# Designing a nanobody against SETMAR

The target was the histone-lysine N-methyltransferase SETMAR from Aculeata.

Target sequence: MSAAYTKRLEAVFLRCHPKGPKLSFTSAAKYLHKSTQFVKKWVERYKETKNVDDLPNRGLKQSSDIRENKMILRLFEKNPTLSLRKGQAFLARKGINVGITTLKRRLDEHGVKWHST

Starting nanobody (VHH) sequence: QVQLQESGGGLVQAGGSLRLSCTYSGQTSSILLIGWFRQAPGKERETVATIYIKLGLPQYADAVKGRFTISRDNAKDTVYLEMNSLKPEDTAVYYCASISSSSYGGFYYNWGQGTQVTVSS

A model of the two together, with the target as the first chain:
Amino acid sequence: MSAAYTKRLEAVFLRCHPKGPKLSFTSAAKYLHKSTQFVKKWVERYKETKNVDDLPNRGLKQSSDIRENKMILRLFEKNPTLSLRKGQAFLARKGINVGITTLKRRLDEHGVKWHST
Amino acid sequence: QVQLQESGGGLVQAGGSLRLSCTYSGQTSSILLIGWFRQAPGKERETVATIYIKLGLPQYADAVKGRFTISRDNAKDTVYLEMNSLKPEDTAVYYCASISSSSYGGFYYNWGQGTQVTVSS
Repeated sequence: MSAAYTKRLEAVFLRCHPKGPKLSFTSAAKYLHKSTQFVKKWVERYKETKNVDDLPNRGLKQSSDIRENKMILRLFEKNPTLSLRKGQAFLARKGINVGITTLKRRLDEHGVKWHST
Repeated sequence: QVQLQESGGGLVQAGGSLRLSCTYSGQTSSILLIGWFRQAPGKERETVATIYIKLGLPQYADAVKGRFTISRDNAKDTVYLEMNSLKPEDTAVYYCASISSSSYGGFYYNWGQGTQVTVSS
């Protein structure tokens, strides 16, 4: 995980996570050595998308996508020989309905490998 | 993933003291917060004390303020809970838990197995 991405998540945690310290925008910015605009940007991004990805990112992620993405990524991390179609079928049995193109995109965005052949 | 192992539980008389330890390992650089949660029989799990790893800031539940102290040993990757002036109401299974950042966006919990603390009258 890049240092830049880590600071985005830290800003969210410090400012607004239910279990976080709930620092002001100014205090969180000071701790991170960032501007208050940085903290506001990523807090608002997280509230809208439940991630801190750059925009315009295709298909703004809904709050439920975080749980689904965790299941998708964990499945392929634990099963590196799994094909996209077999993974899709497994996820469908768990109630996660995702197209092959979307599945491939989510894995690629997070650097997770899958069996192509 | 982060792995957590608790120790130090046991039986103690009311007014007594115990020290719990939690050793953490694995992807520890992802840890934002670590601390202690407890669950008494028939009750929901509740927060006891937490520490924000990078800030070193402790937080306490009202029921334990002034009696419990959370601290961290930076060299040993260990968090401690010093429990003083123990009461029968403190009887519970105590869990070490962490909140970590995910490289996939968002946050997740890791939980230890728990250690029993029993305070007799």

Every structure and binding outcome here came from computation rather than experiment.

## CDR2 and CDR3 along the target's N-terminal region

Round 1 tried Tyr52→Leu in the binder's CDR2 (numbering is sequential along each chain). The tyrosine lay against target Phe13, Gly20 and Pro21 and hydrogen-bonded to the backbone of target Lys19. The binder bearing Tyr52→Leu was predicted to perform like the starting design, which remained the current lead. In a shifted pose, the leucine kept Phe13 and Pro21 but lost Gly20 and the hydrogen bond, suggesting that hydrophobic contact mattered more here than the hydroxyl.

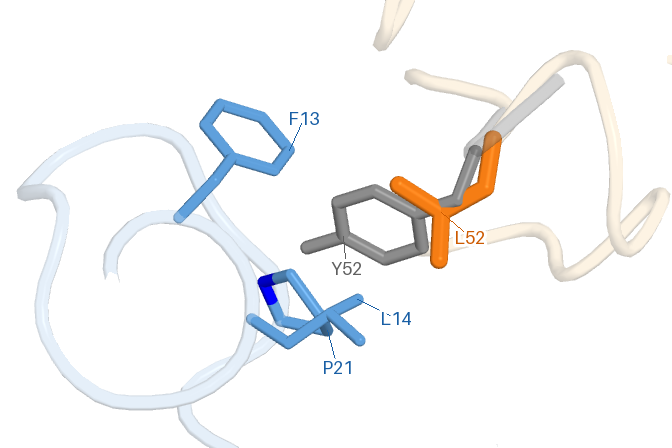
Tyr52→Leu near target Phe13, Leu14 and Pro21, with the old binder laid onto the new pose, the old side chain gray, the new one orange and target residues blue. These views use one predicted model apiece and draw its polar contacts as dashes; only those that persist from model to model count as bonds in the text.

Round 2 moved to CDR3 with Ser101→Tyr, where the serine touched target Leu9. Following the replacement, the modelled complex was about equally stable, so the serine stayed. The tyrosine reached target Met1 and Thr6 as well as Leu9, but covering more surface was apparently not enough to help.

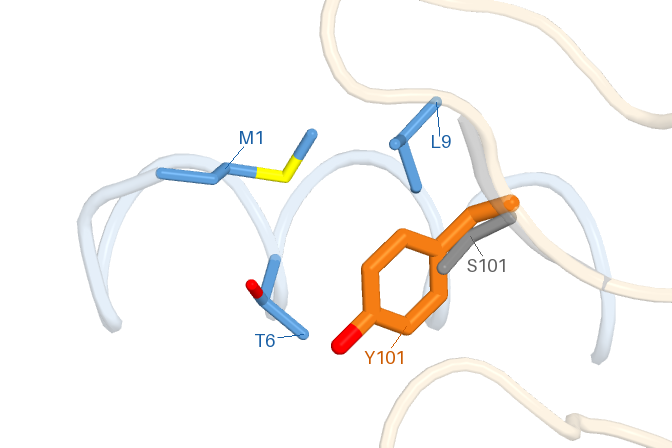
Ser101→Tyr with target Met1, Thr6 and Leu9.

## CDR1 and CDR2 around target Phe13

Round 3 tried Tyr52→Asp, replacing the ring that rested on target Phe13, Gly20 and Pro21. This weakened predicted binding and was dropped. No reliable pose emerged, so the new contacts were unknown. A short carboxylate was probably a poor substitute on this nonpolar surface, since it covers little area and is costly to pull out of water.

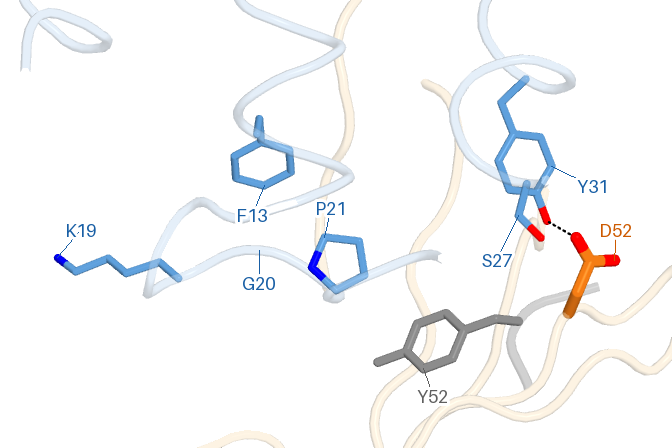
Tyr52→Asp with target Phe13, Lys19, Gly20 and Pro21 among the residues drawn.

Round 4 tried Leu32→Ile in CDR1, where the leucine leaned on target Phe13. The replacement was expected to weaken the complex and was not kept. The variant could not be placed with confidence. Because the two side chains are equal in size and similarly hydrophobic, shape was the likely issue: isoleucine branches closer to the backbone, which may have disturbed the loop or its fit against the ring.

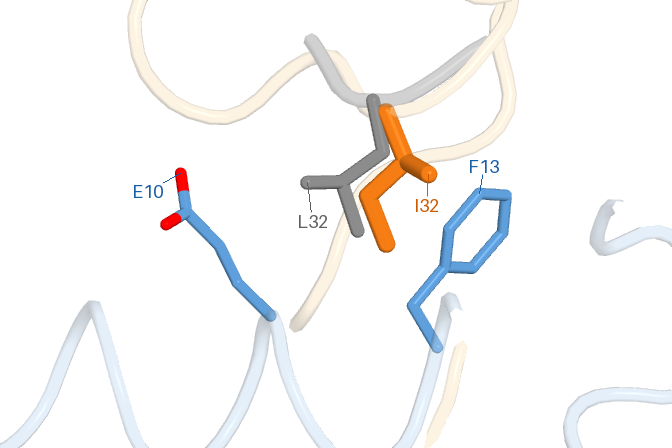
Leu32→Ile, laid onto the earlier design's pose, beside target Glu10 and Phe13.

Round 5 combined Leu33→Asp/Tyr52→Trp. Both original residues touched target Phe13, and the tyrosine also met the target loop from Lys19 to Pro21. The binder bearing the pair underperformed the current lead in the prediction and was set aside. Its pose was uncertain. A charge beside Phe13 or an oversized ring at position 52 could have been responsible, but neither replacement was tested alone.

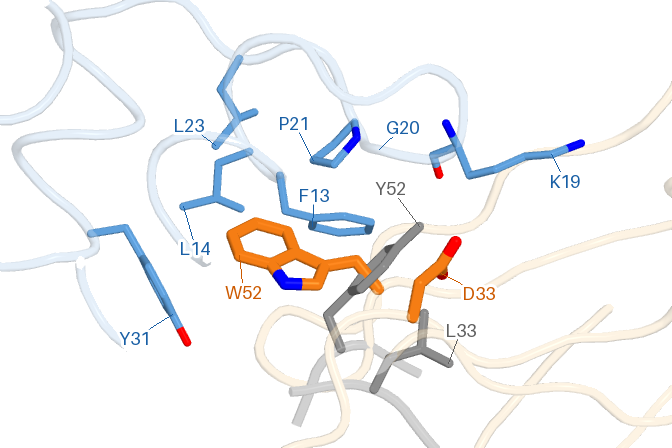
Leu33→Asp/Tyr52→Trp with target residues including Phe13, Leu14, Lys19 and Pro21.

Round 6 paired Leu32→Ile/Tyr109→Glu, changing the CDR1 leucine on target Phe13 and a CDR3 tyrosine that only grazed target Lys19. Following these replacements, the complex was computed to be less stable, and neither was kept. Again there was no dependable pose. Leu32→Ile had already done harm alone, so this round said little about an acid at position 109.

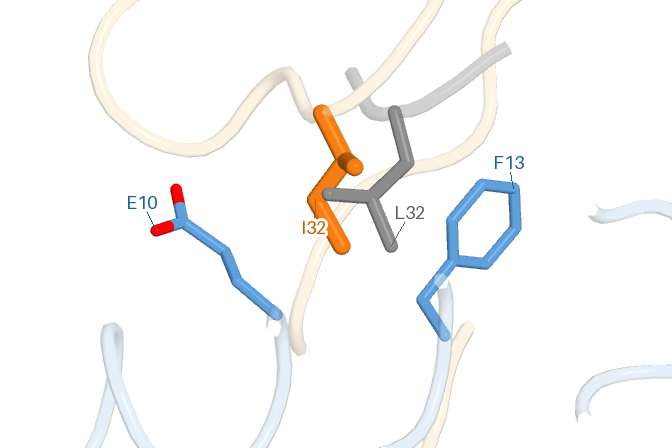
The Leu32→Ile half of the pair, with target Glu10 and Phe13.

Round 7 tried Tyr52→Arg, once more replacing the ring against target Phe13, Gly20 and Pro21. It weakened modelled binding and was discarded, with no trustworthy pose to inspect. Leucine had been tolerated here while both charges fared worse, which pointed to a need for an uncharged, largely hydrophobic side chain.

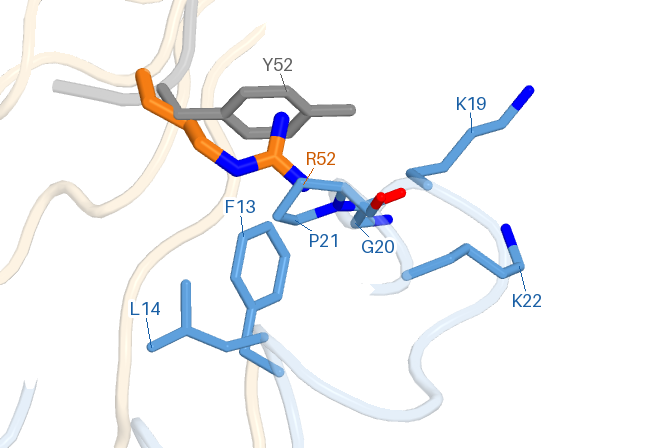
Tyr52→Arg, laid onto the earlier design's pose, near target Phe13, Leu14 and Lys19 through Lys22.

## Contacts with target Leu9 and the Lys19 loop

Round 8 tried Ser101→Pro at the CDR3 serine touching target Leu9. The replacement was expected to strengthen the complex, and this variant became the current lead.

The proline met target Met1 and Leu9, and the pose shifted. Binder Tyr52 gained target Leu14 but gave up Gly20 and its hydrogen bond to the Lys19 backbone, which now bonded to binder Gln59. Binder Leu57 picked up target Pro21, while binder Leu55 left target Leu14. Tyrosine at position 101 had also reached Met1 without benefit, so the gain more plausibly came from proline restricting the CDR3 backbone or from the accompanying change in pose.

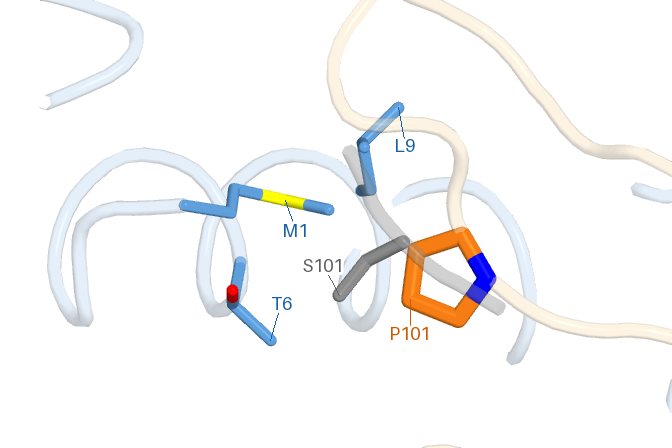
Ser101→Pro with target Met1, Thr6 and Leu9.

Round 9 tried Leu33→Gln, where the leucine now lay against both target Phe13 and Lys19. The binder bearing it was predicted to underperform the current lead, so the leucine stayed. In a shifted pose, the glutamine still touched Phe13 and hydrogen-bonded to the Lys19 backbone. That bond probably failed to repay the lost hydrophobic packing and the cost of stripping water from an amide.

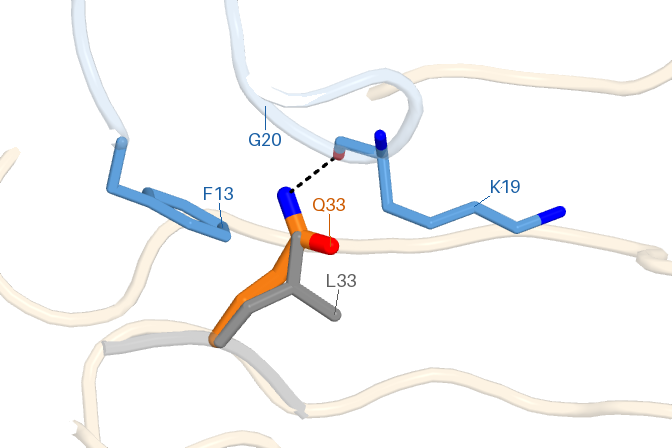
Leu33→Gln near target Phe13, Lys19 and Gly20, with the old binder laid onto the new pose.

## The rim of the interface and target Lys19

Round 10 tried Tyr104→Asp in CDR3. In the current lead, this tyrosine rested on target Lys70. Following the replacement, the modelled complex was more stable, and Asp104 was carried forward with Pro101. The aspartate only brushed target Tyr5 and Asn51, so direct contacts did not explain the gain. An acid may have suited this lysine- and arginine-rich target, or losing the bulky ring may have let the loop settle.

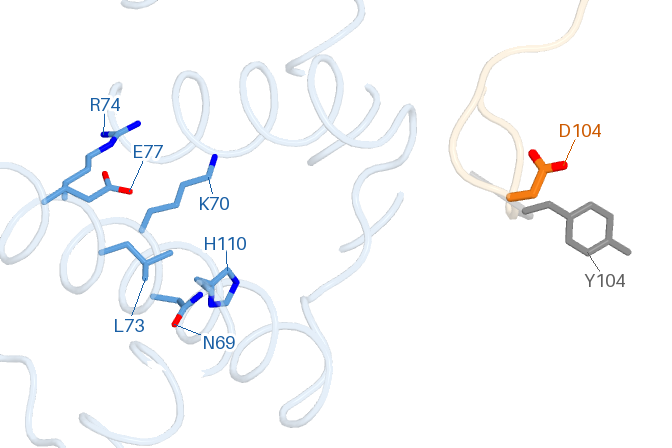
Tyr104→Asp with target residues including Asn69, Lys70, Leu73 and Arg74.

Round 11 combined Lys54→Pro/Tyr109→Asp. The CDR2 lysine formed a salt bridge with target Glu10, while the tyrosine made glancing contact with target His17 and Lys19. The pair strengthened predicted binding, and both joined the current lead.

Neither new residue touched the target consistently. Elsewhere, binder framework residue Phe37 came against target Lys19, and binder Leu32 lost contact with target Glu10. A stiffer CDR2 or a more negative binder could have helped, though the credit could not be divided. The salt bridge, at least, was dispensable in this combination.

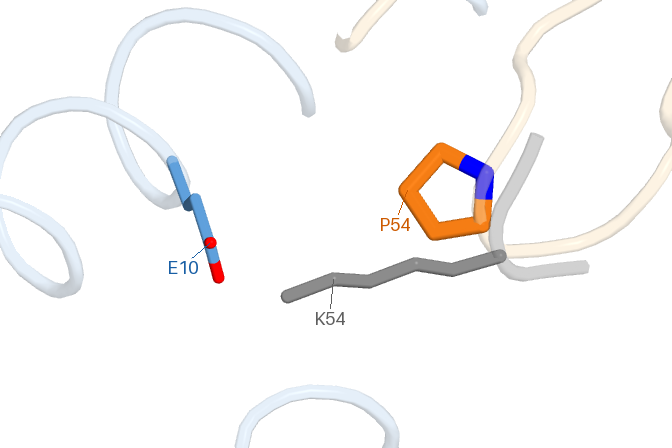
The Lys54→Pro half of the pair, beside target Glu10.

Round 12 repeated Leu33→Gln on the updated lead, where the leucine still touched target Phe13 and Lys19. It was expected to weaken the complex here too and was dropped. The glutamine again kept Phe13 and bonded to the Lys19 backbone, and binder Asp109 gained a salt bridge to that lysine. Among other changes, binder Phe37, Tyr52 and Ser103 lost their respective contacts with target Lys19, Pro21 and Met1. Extra polar bonds again seemed a poor trade for packing.

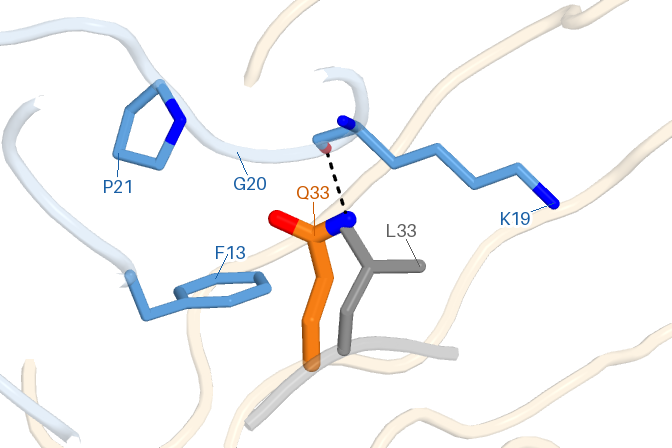
Leu33→Gln with target Phe13, Lys19, Gly20 and Pro21.

## Around target Tyr31 and Tyr46

Round 13 tried Leu57→Ile/Gly106→Glu. The CDR2 leucine lightly touched target Pro21, and the CDR3 glycine skimmed target Leu9, Tyr46 and Lys50. The binder bearing both was predicted to underperform the current lead by a wide margin and was rejected. The isoleucine made only faint contact with target Pro21 and Leu23, as did the glutamate with target Tyr46, Lys50 and Lys70. Binder Ser103 lost target Met1. These modest changes did not account for so large a drop.

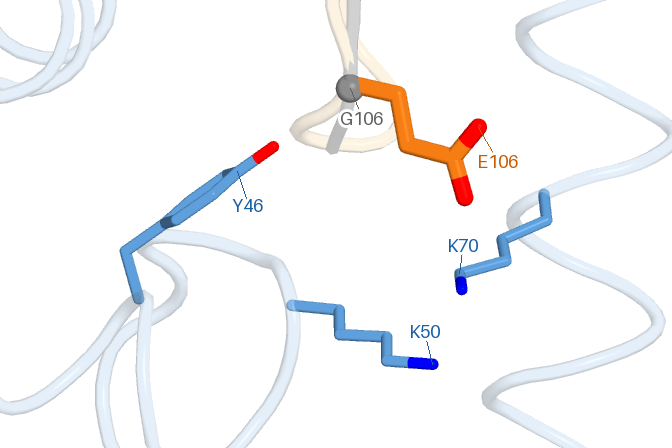
Gly106→Glu near target Tyr46, Lys50 and Lys70, with the old binder laid onto the new pose.

Round 14 tried Gly106→Glu alone, at the same glycine near target Leu9, Tyr46 and Lys50. Following it, the computed complex was less stable, and the glycine stayed. The glutamate scarcely reached Tyr46 and Lys50, and binder Ser103 again lost target Met1. The loop probably needed glycine's small size or backbone freedom. The milder loss suggested that Leu57→Ile had added to the damage in the pair.

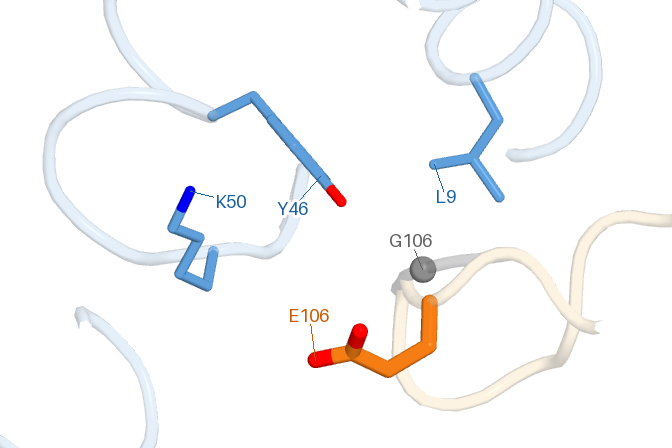
Gly106→Glu with target Leu9, Tyr46 and Lys50.

Round 15 tried Leu55→Tyr in CDR2, where the leucine sat against target Tyr31. This weakened predicted binding and was not kept. The tyrosine retained that packing and added a hydrogen bond to the Tyr31 backbone, while binder Leu32 regained target Glu10. The contacts offered no explanation, although the larger ring may have fitted less comfortably.

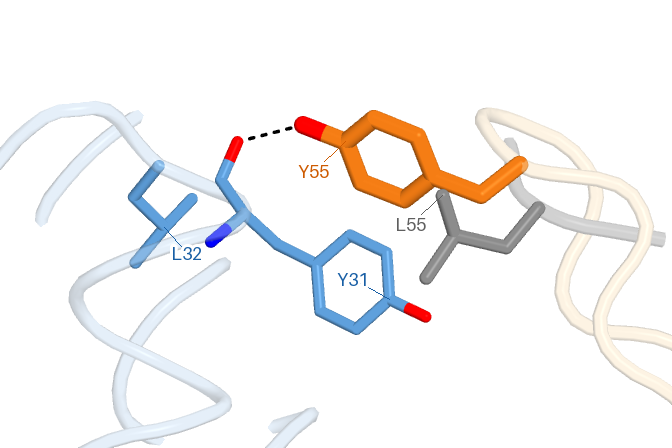
Leu55→Tyr with the target's Tyr31 and Leu32.

## The aromatic stretch of CDR3

Round 16 tried Tyr108→Glu at a tyrosine with no consistent target contact. The replacement was expected to weaken the complex, so the tyrosine stayed. The glutamate did not engage the target either, but binder Leu33, Pro101 and Ser103 lost their respective contacts with target Lys19, Leu9 and Met1. Tyr108 may therefore have been bracing the binding loops.

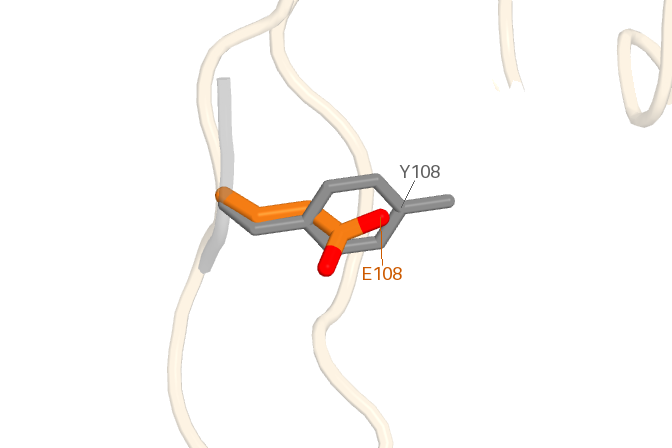
Tyr108→Glu, with no target residue near enough to be drawn.

Round 17 tried Phe107→Ile. The phenylalanine nestled among target Leu9, Val12, Phe13, His17 and Tyr46. The binder bearing isoleucine fell far short of the current lead in the prediction and was discarded. No convincing pose was found. A smaller, branched side chain probably could not fill the space or match the ring's interactions with its aromatic neighbours.

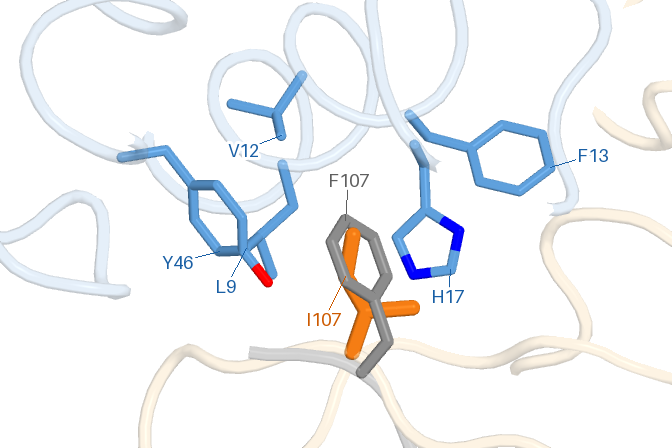
Phe107→Ile with target Leu9, Val12, Phe13, His17 and Tyr46.

## The whole interface

The best design came from round 11 and carried Lys54→Pro/Ser101→Pro/Tyr104→Asp/Tyr109→Asp. It was predicted to bind far better than the starting nanobody, with moderate confidence in the modelled interface.

Final sequence: QVQLQESGGGLVQAGGSLRLSCTYSGQTSSILLIGWFRQAPGKERETVATIYIPLGLPQYADAVKGRFTISRDNAKDTVYLEMNSLKPEDTAVYYCASISPSSDGGFYDNWGQGTQVTVSS

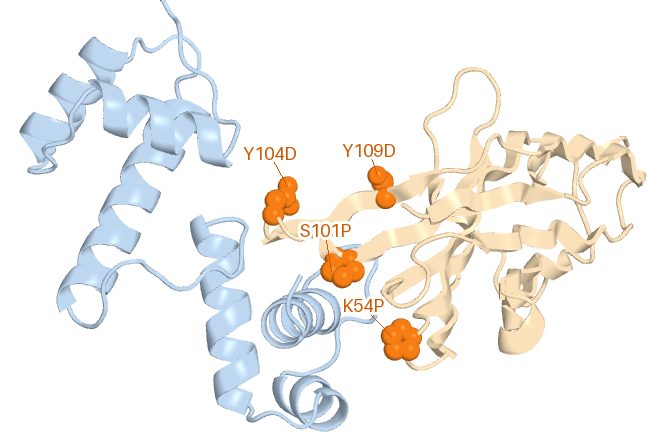
The final complex, with the target pale blue, the binder pale orange and the side chains that differ from the start as orange spheres.

The predictions favored hydrophobic coverage of the target helix around Leu9 and Phe13 and of the loop from His17 to Pro21. On the binder, that meant an aromatic ring at 107, leucines at 32 and 33, and tyrosine at 52, where leucine was also tolerated. Leucine was preferred to tyrosine at 55, against target Tyr31. Binder Phe37, Ile99 and Ser103 added packing and Gln59 bonded to the backbone of target Gly20, but those positions were never varied.

Around this core, the predictions favored proline at 101, aspartate at 104, and Pro54 with Asp109 as a pair, while keeping Gly106 and Tyr108. They argued against charge at 52, glutamine at 33, isoleucine at 32 or 107, and glutamate at 106 or 108. Across these rounds, preserving the nonpolar fit around target Phe13 was a better guide to predicted binding than adding hydrogen bonds or salt bridges.